# Nanobody variants against the minor tail protein

The target was the minor tail protein.

Target sequence: MIPAQLNTLCAAYGNVDGMSLHTTSGTDTSNMLGSKESLVAWSSPANGVMSSTATFDAVSGLVRFVRVWDGTVFVEEFPVNAGAGVEVVAQDVTVAIQHRVTE

Starting nanobody (VHH), numbered sequentially along the chain: QVQLVETGGGLVQPGGSLRLSCTASGFTSDSYILHWVRQAPGKGLEWLSGILVDADLGFYADSVKGRFTISRDNAKNTLYLQMNSLQPDDTAVYFCAKTSRSLSLDSMDYWGQGTQVTVSS

Modelled complex:
Amino acid sequence: MIPAQLNTLCAAYGNVDGMSLHTTSGTDTSNMLGSKESLVAWSSPANGVMSSTATFDAVSGLVRFVRVWDGTVFVEEFPVNAGAGVEVVAQDVTVAIQHRVTE
Amino acid sequence: QVQLVETGGGLVQPGGSLRLSCTASGFTSDSYILHWVRQAPGKGLEWLSGILVDADLGFYADSVKGRFTISRDNAKNTLYLQMNSLQPDDTAVYFCAKTSRSLSLDSMDYWGQGTQVTVSS
Repeated sequence: MIPAQLNTLCAAYGNVDGMSLHTTSGTDTSNMLGSKESLVAWSSPANGVMSSTATFDAVSGLVRFVRVWDGTVFVEEFPVNAGAGVEVVAQDVTVAIQHRVTE
Repeated sequence: QVQLVETGGGLVQPGGSLRLSCTASGFTSDSYILHWVRQAPGKGLEWLSGILVDADLGFYADSVKGRFTISRDNAKNTLYLQMNSLQPDDTAVYFCAKTSRSLSLDSMDYWGQGTQVTVSS
């Protein structure tokens, strides 16, 4: 696959505009820590990679899963620390995400 | 034996950039978090950023979001901190540290020796 095709496939993910943090695996808004937050505009795809961030205020809890959304539509879930999670105690955090398409 | 070694500190003018490196060795688990933490003169420790070994996710404190980028080269077992738009307030000793599953400073079980970053005109 040539580089331009990788970037075109990567850019198709650009409609993803929200992120949420969760204590359990799933595809909805249950067991969410804090609120669903907006992703900033994705970087331009390069070598099949683009990135974005969302900022969460005063997070407390065990962040085991991160979900991303296109509006209200679930897109993808990422296990955090292989599902064991990361403990956050009353902390403002920015979560960065990369989307990568590979051959 | 677990070892974390930081390099890349130095003197830079306001608005400048530096890239810090941390080489990690001796870890027996594939599931841990590497962090950057700093200590400014006369201040306590400040957590800056963390990255998971096995995910495309990074975590940042509000104070550095948009200016600092954490990254990792798994082939070299090396953690990086790209620091842009540096200001005098960023003057500190920068430490690499490790936890098994927390962003809390109290949970850091291994620390590097630190590298000095000085931002001054």

All structures and outcomes here were computed rather than measured, and real binding may differ.

## 1. Positions 30 and 32

The first variant changed the binder's CDR1 loop: D to N at position 30 and Y to F at position 32. D30 had no stable target contact, and Y32 grazed target N81. The pair was predicted to be harmful. No reliable complex emerged, and such sparse contacts did not explain the loss. The starting design remained the parent sequence.

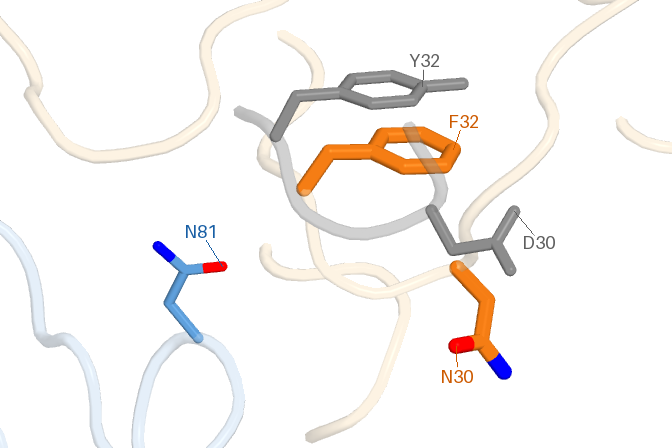
Binder D30 to N and Y32 to F near target N81, with old side chains gray, new ones orange and target residues blue. Here and below, any dashes link polar atoms that lie close in one sampled model; a bond that most other predictions lack is treated as absent in the text.

## 2. Positions 57, 58, 59 and 102

The replacements were L to Y at position 57, G to R at 58, F to M at 59 and S to R at 102. In CDR2, L57 lay against target V66 and I97, G58 shared a backbone hydrogen bond with target A96, and F59 rested on target V95. In CDR3, S102 brushed target V86 and E87. The modelled interaction got much weaker. The binder's placement became uncertain, perhaps because the reshaped CDR2 no longer fitted this nonpolar surface.

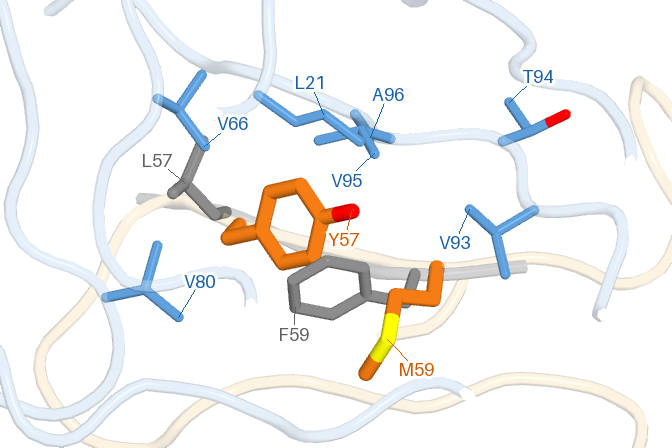
Binder L57 to Y and F59 to M, overlaid on the parent pose near target V66, V80 and V95.

## 3. Positions 33, 56, 57 and 104

This variant combined I to Y at position 33, D to Y at 56, L to I at 57 and S to Q at 104. I33 contacted target V86, and L57 target V66 and I97, while S104 had no consistent partner. D56 bonded to the backbone of target Q98 and formed a salt bridge with target R100. The set was predicted to diminish binding sharply. No dependable pose resulted, possibly reflecting the lost charge pair or crowding by the tyrosines.

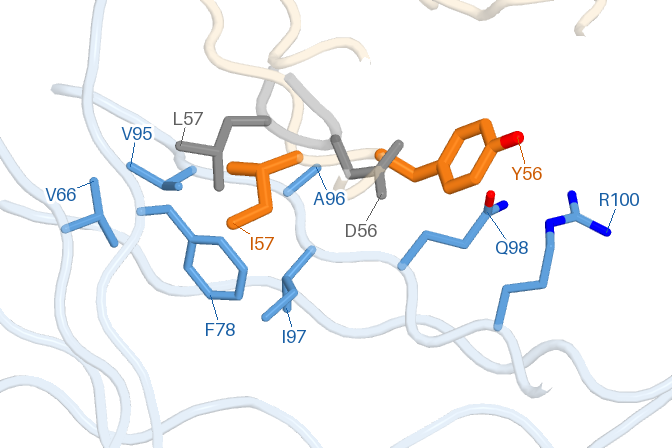
Binder L57 to I and D56 to Y near target V66, I97, Q98 and R100.

## 4. Positions 33 and 57

I to L at position 33 and L to H at position 57 altered the residues lying on target V86 and on target V66 and I97, respectively. They were predicted to be very harmful, and the binder could not be placed reliably. Polar histidine may have suited the hydrophobic patch poorly, although its effect was not isolated.

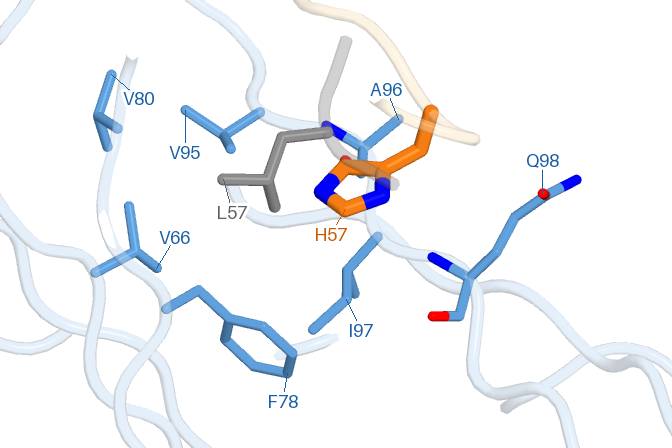
Binder L57 to H, overlaid on the parent pose near target V66, F78 and I97.

## 5. Positions 31 and 100

The replacements were S to N at position 31 and S to Y at position 100. Both serines hydrogen-bonded to target N81, S100 through a backbone interaction. The modelled interaction got stronger, and this variant became the parent sequence. N31 only skimmed target N81 and A82, and Y100 grazed target N81, so the contacts did not account for the gain.

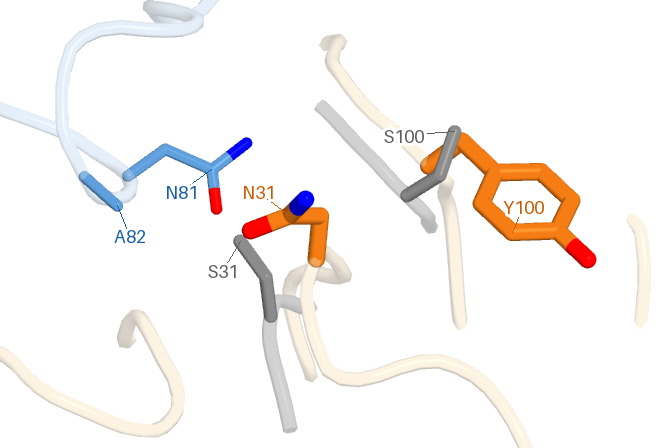
Binder S31 to N and S100 to Y beside target N81 and A82.

## 6. Positions 100, 101 and 102

CDR3 received Y to W at position 100, R to F at 101 and S to F at 102. Y100 lightly touched target N81, R101 paired backbones with target E87, and S102 brushed target V86 and E87. Predicted binding fell steeply. No well-defined complex formed, and consecutive bulky aromatics may have distorted the loop beside the target strand.

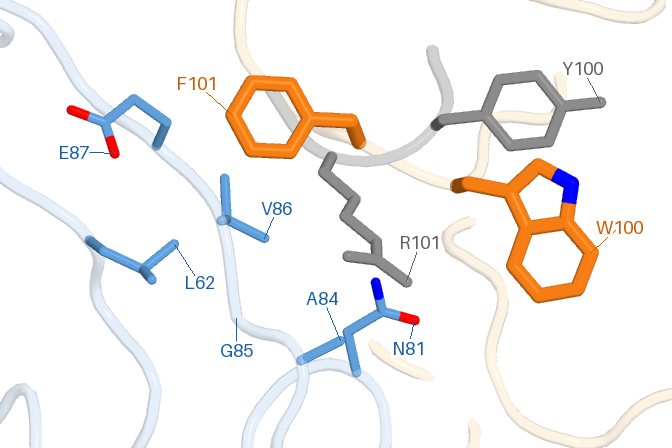
Binder R101 to F and Y100 to W near target N81, A84, V86 and E87.

## 7. Positions 33, 57, 102 and 103

This variant carried I to V at position 33, L to I at 57, S to T at 102 and L to V at 103. I33 met target V86, L57 met target V66 and I97, and S102 grazed target V86 and E87. L103 covered target V86 and V88 and bonded to the target E87 backbone. The combination was predicted to be strongly harmful, leaving the pose unresolved. Shortening or rebranching several hydrophobic side chains at once may have loosened their fit.

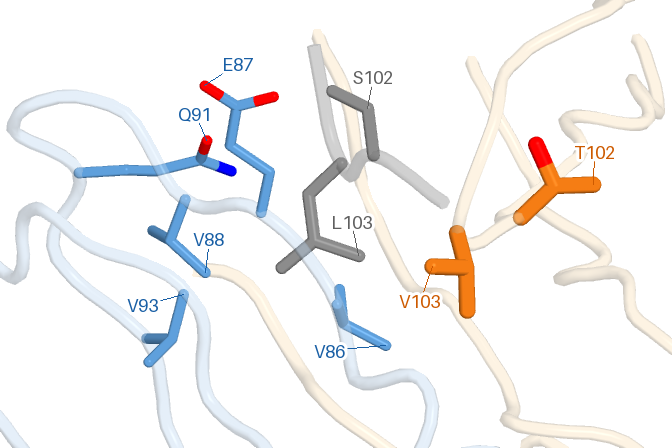
Binder L103 to V and S102 to T, overlaid on the parent pose near target V86, E87 and V88.

## 8. Positions 30 and 58

D to N at position 30 accompanied G to I at position 58. D30 lacked a regular partner, while G58 bonded to the backbone of target A96. The modelled interaction got weaker. N30 stayed unengaged and I58 kept the backbone bond, but binder Y60 lost its packing against target A96. The added side chain may have prevented a close approach in this alignment.

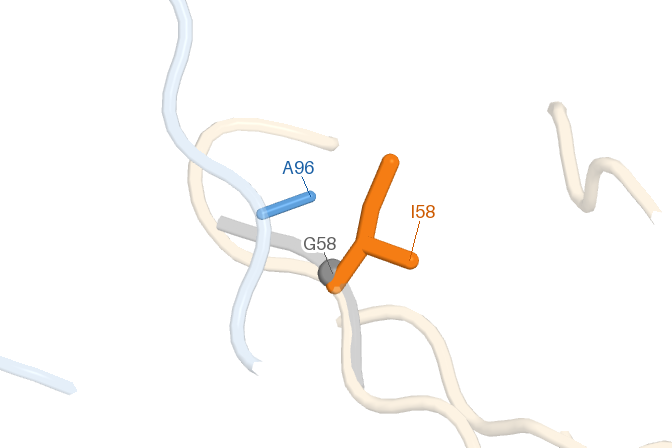
Binder G58 to I beside target A96.

## 9. Positions 30, 58 and 102

D to N at position 30 and G to I at 58 were repeated alongside S to T at 102. In the parent sequence, D30 was unengaged, G58 paired with target A96, and S102 skimmed target V86 and E87. This variant was predicted to boost binding, and all three replacements were carried forward.

The binder shifted along the target strand: I58 now paired backbones with target T94, and D56 with target A96. Binder W47 gained packing against target Q91, and binder L52 against target V86. L57 left target V66 and I97, and F59 left target V95. N30 remained free, and T102 only grazed target E87. Threonine alone distinguished this variant from the previous one, so it may have acted indirectly, shaping CDR3 to favor an alignment that accommodated I58.

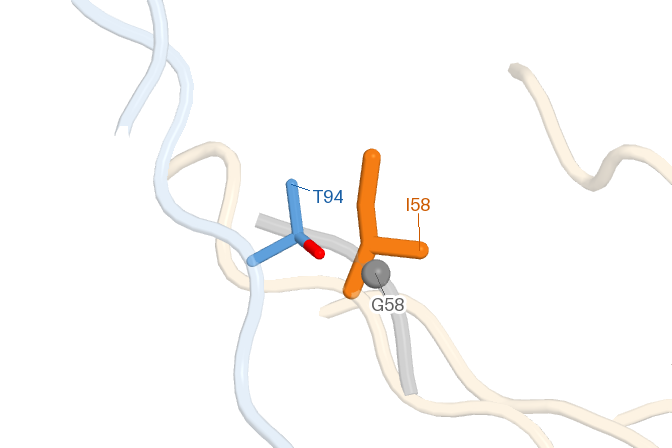
Binder G58 to I beside target T94, with the old binder overlaid on the new pose.

## 10. Positions 54, 58 and 100

The replacements were D to S at position 54, I to K at 58 and Y to S at 100. D54 rested on target N81 and hydrogen-bonded to the target A82 backbone. I58 and Y100 made backbone hydrogen bonds with target T94 and N81, respectively. The modelled interaction became far weaker, with no trustworthy pose. Smaller side chains around target N81, or a new charge at the strand pairing, could have been responsible.

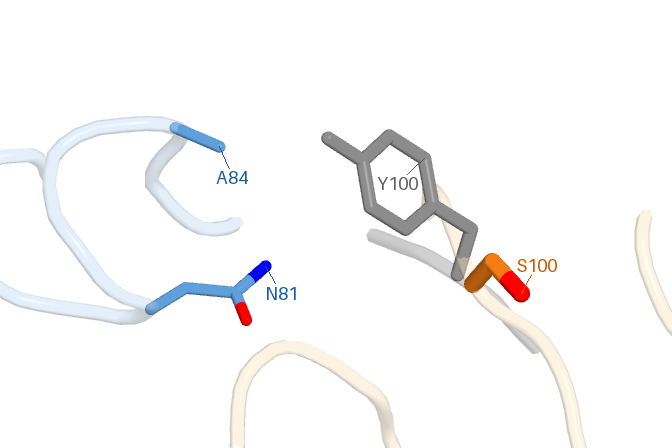
Binder Y100 to S, overlaid on the parent pose near target N81 and A84.

## 11. Positions 33, 54, 56 and 103

This variant introduced I to L at position 33, D to L at 54, D to G at 56 and L to H at 103. I33 touched target V86, D54 engaged target N81 and A82, D56 paired with target A96, and L103 leaned on target Q91. It was predicted to diminish binding greatly. The pose was uncertain, perhaps because flexible glycine destabilized the backbone pairing or histidine fitted poorly.

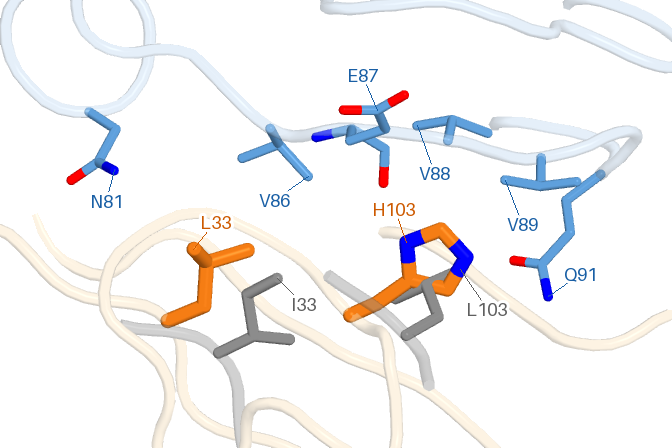
Binder L103 to H and I33 to L near target V86, V88 and Q91.

## 12. Positions 30, 31, 54 and 102

Three reversions, N to D at position 30, N to S at 31 and T to S at 102, joined D to S at 54. N30 was unengaged, N31 brushed target N81 and A82, D54 contacted both more closely, and T102 grazed target E87. The variant was predicted to be harmful. D30 and S31 made only glancing contacts around target N81, while S54 and S102 had no lasting ones. Undoing earlier helpful changes plausibly contributed.

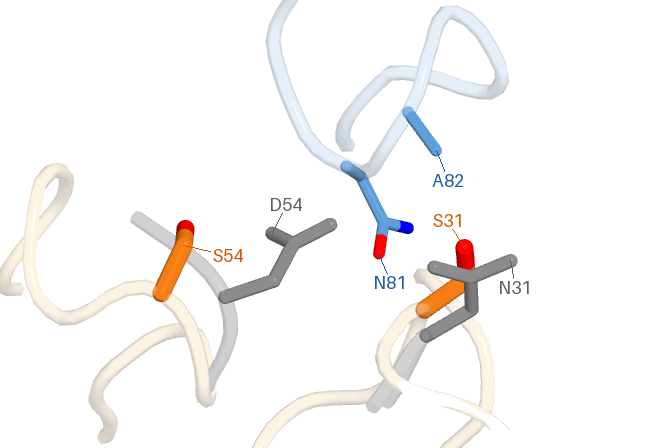
Binder D54 to S and N31 to S beside target N81 and A82.

## 13. Positions 31 and 101

N to Y at position 31 came with R to T at position 101. N31 skimmed target N81 and A82, and R101 paired backbones with target E87. The replacements were predicted to be harmless but offered no advantage, so the parent sequence stayed. Y31 settled against target N81 and A82. T101 preserved the backbone bond, suggesting that arginine was not essential there.

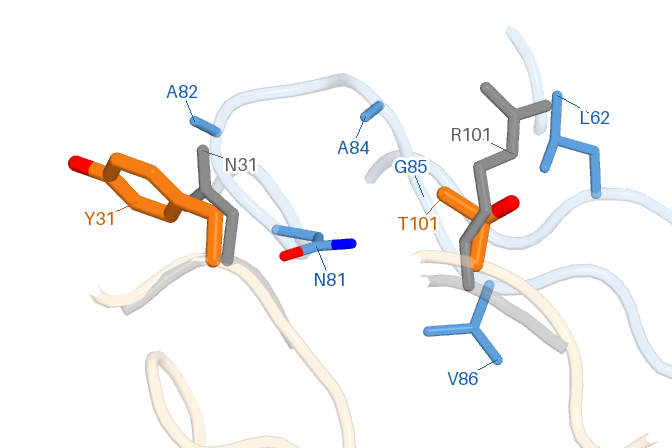
Binder R101 to T and N31 to Y near target N81, A82, A84 and V86.

## 14. Positions 33, 54, 55 and 101

The replacements were I to L at position 33, D to S at 54, A to L at 55 and R to K at 101. I33 lay on target V86, D54 engaged target N81 and A82, A55 had no stable partner, and R101 bonded to target E87. The set was predicted to be helpful and gave the new parent sequence.

L33 and K101 retained their predecessors' contacts, S54 grazed target N81, and L55 just reached target V66, P79 and V80. Binder Y32 gained a backbone hydrogen bond to target N81, while L57 lost packing against target V80 and V93. The new bond or the hydrophobic reach of L55 may have helped, but no single replacement could be credited.

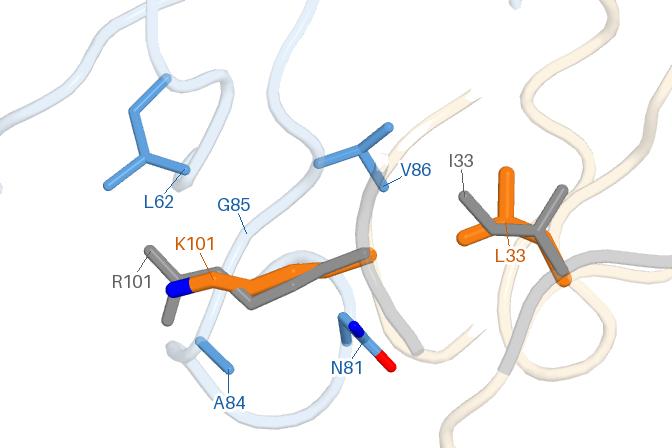
Binder R101 to K and I33 to L near target N81, A84, G85 and V86.

## 15. Positions 31, 59 and 101

This variant combined N to T at position 31, F to M at 59 and K to S at 101. N31 rested on target N81, F59 sat among target V86, V88, Q91 and V93, and K101 paired with target E87. The modelled interaction weakened greatly, and no credible pose emerged. Flexible methionine may have filled the valine-rich patch less well than a flat ring.

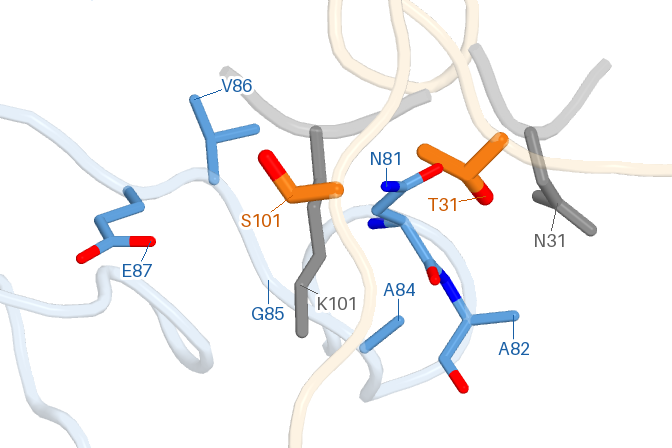
Binder K101 to S and N31 to T, overlaid on the parent pose near target N81, A82 and E87.

## 16. Positions 55 and 59

The replacements were L to Y at position 55 and F to Y at position 59. L55 brushed target V66, P79 and V80, while F59 contacted target V86, V88, Q91 and V93. They were predicted to be highly harmful, leaving the placement in doubt. Burying a hydroxyl among valines may have been costly, as may the extra bulk at position 55.

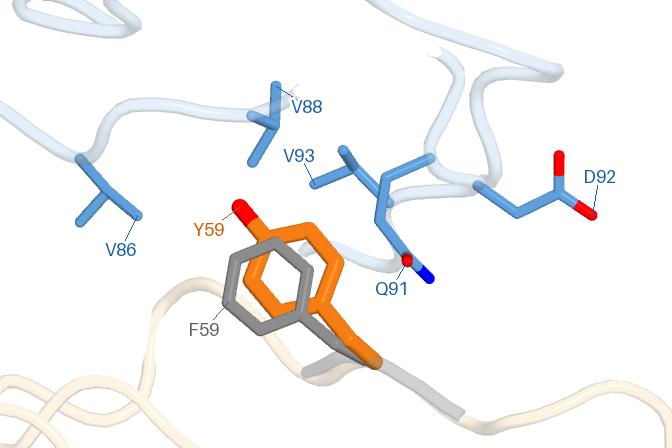
Binder F59 to Y, overlaid on the parent pose near target V86, V88, Q91 and V93.

## 17. Positions 33, 58 and 100

This variant carried L to I at position 33, I to V at 58 and Y to F at 100. L33 touched target V86, I58 lay against target T94 and bonded to its backbone, and Y100 hydrogen-bonded to target N81. It was predicted to diminish binding markedly. Yet these contacts all persisted, F100 added packing against target A84, and binder L57 regained target V93. The contacts therefore left the loss unexplained.

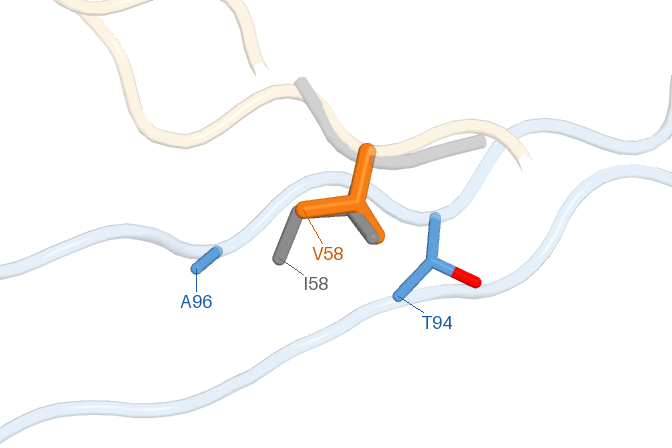
Binder I58 to V beside target T94 and A96.

## 18. Positions 55, 57 and 100

The replacements were L to Y at position 55, L to N at 57 and Y to Q at 100. L55 skimmed target V66, P79 and V80, L57 rested on target V95, and Y100 bonded to target N81. The modelled interaction got far weaker, without a reliable pose. One possible cause was the polar asparagine facing a nonpolar valine.

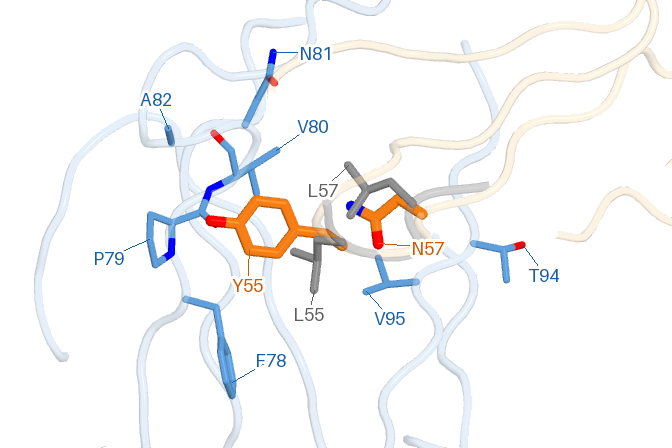
Binder L57 to N and L55 to Y, overlaid on the parent pose near target P79, V80 and V95.

## What the predictions favored

Variant 14 was the best overall, incorporating the replacements from variants 5 and 9. Its interface was modelled with confidence, and its predicted binding far exceeded that of the starting design.

Final sequence: QVQLVETGGGLVQPGGSLRLSCTASGFTSNNYLLHWVRQAPGKGLEWLSGILVSLDLIFYADSVKGRFTISRDNAKNTLYLQMNSLQPDDTAVYFCAKTYKTLSLDSMDYWGQGTQVTVSS

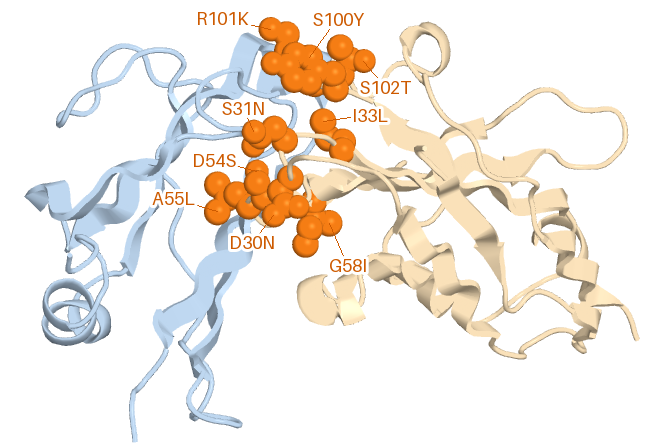
The final complex, with the target pale blue, the binder pale orange and side chains that differ from the start as orange spheres.

The predictions favored backbone pairing with the target's strands, supported by hydrophobic packing. Binder D56, I58 and K101 paired with target A96, T94 and E87, respectively. Position 101 kept its bond as arginine, threonine or lysine, whereas I58 was favored only together with T102.

On the nonpolar surface, the preferred binder side chains were phenylalanine at 59 against target V86, V88 and V93, leucine at 57 against target V95, and leucine or isoleucine at 33 against target V86. Binder L52 spanned target N81 and V86, while binder W47 and L103 met target Q91. Polar contacts completed the site: binder N31, Y32 and Y100 surrounded target N81, and binder K65 formed a salt bridge with target D92.

The predictions argued against replacing binder D56, L57, F59, L103 or, once installed, Y100, and against filling positions 100 to 102 with aromatics. Every such variant fared much worse, even with similar side chains, although each carried several replacements and individual blame remained uncertain.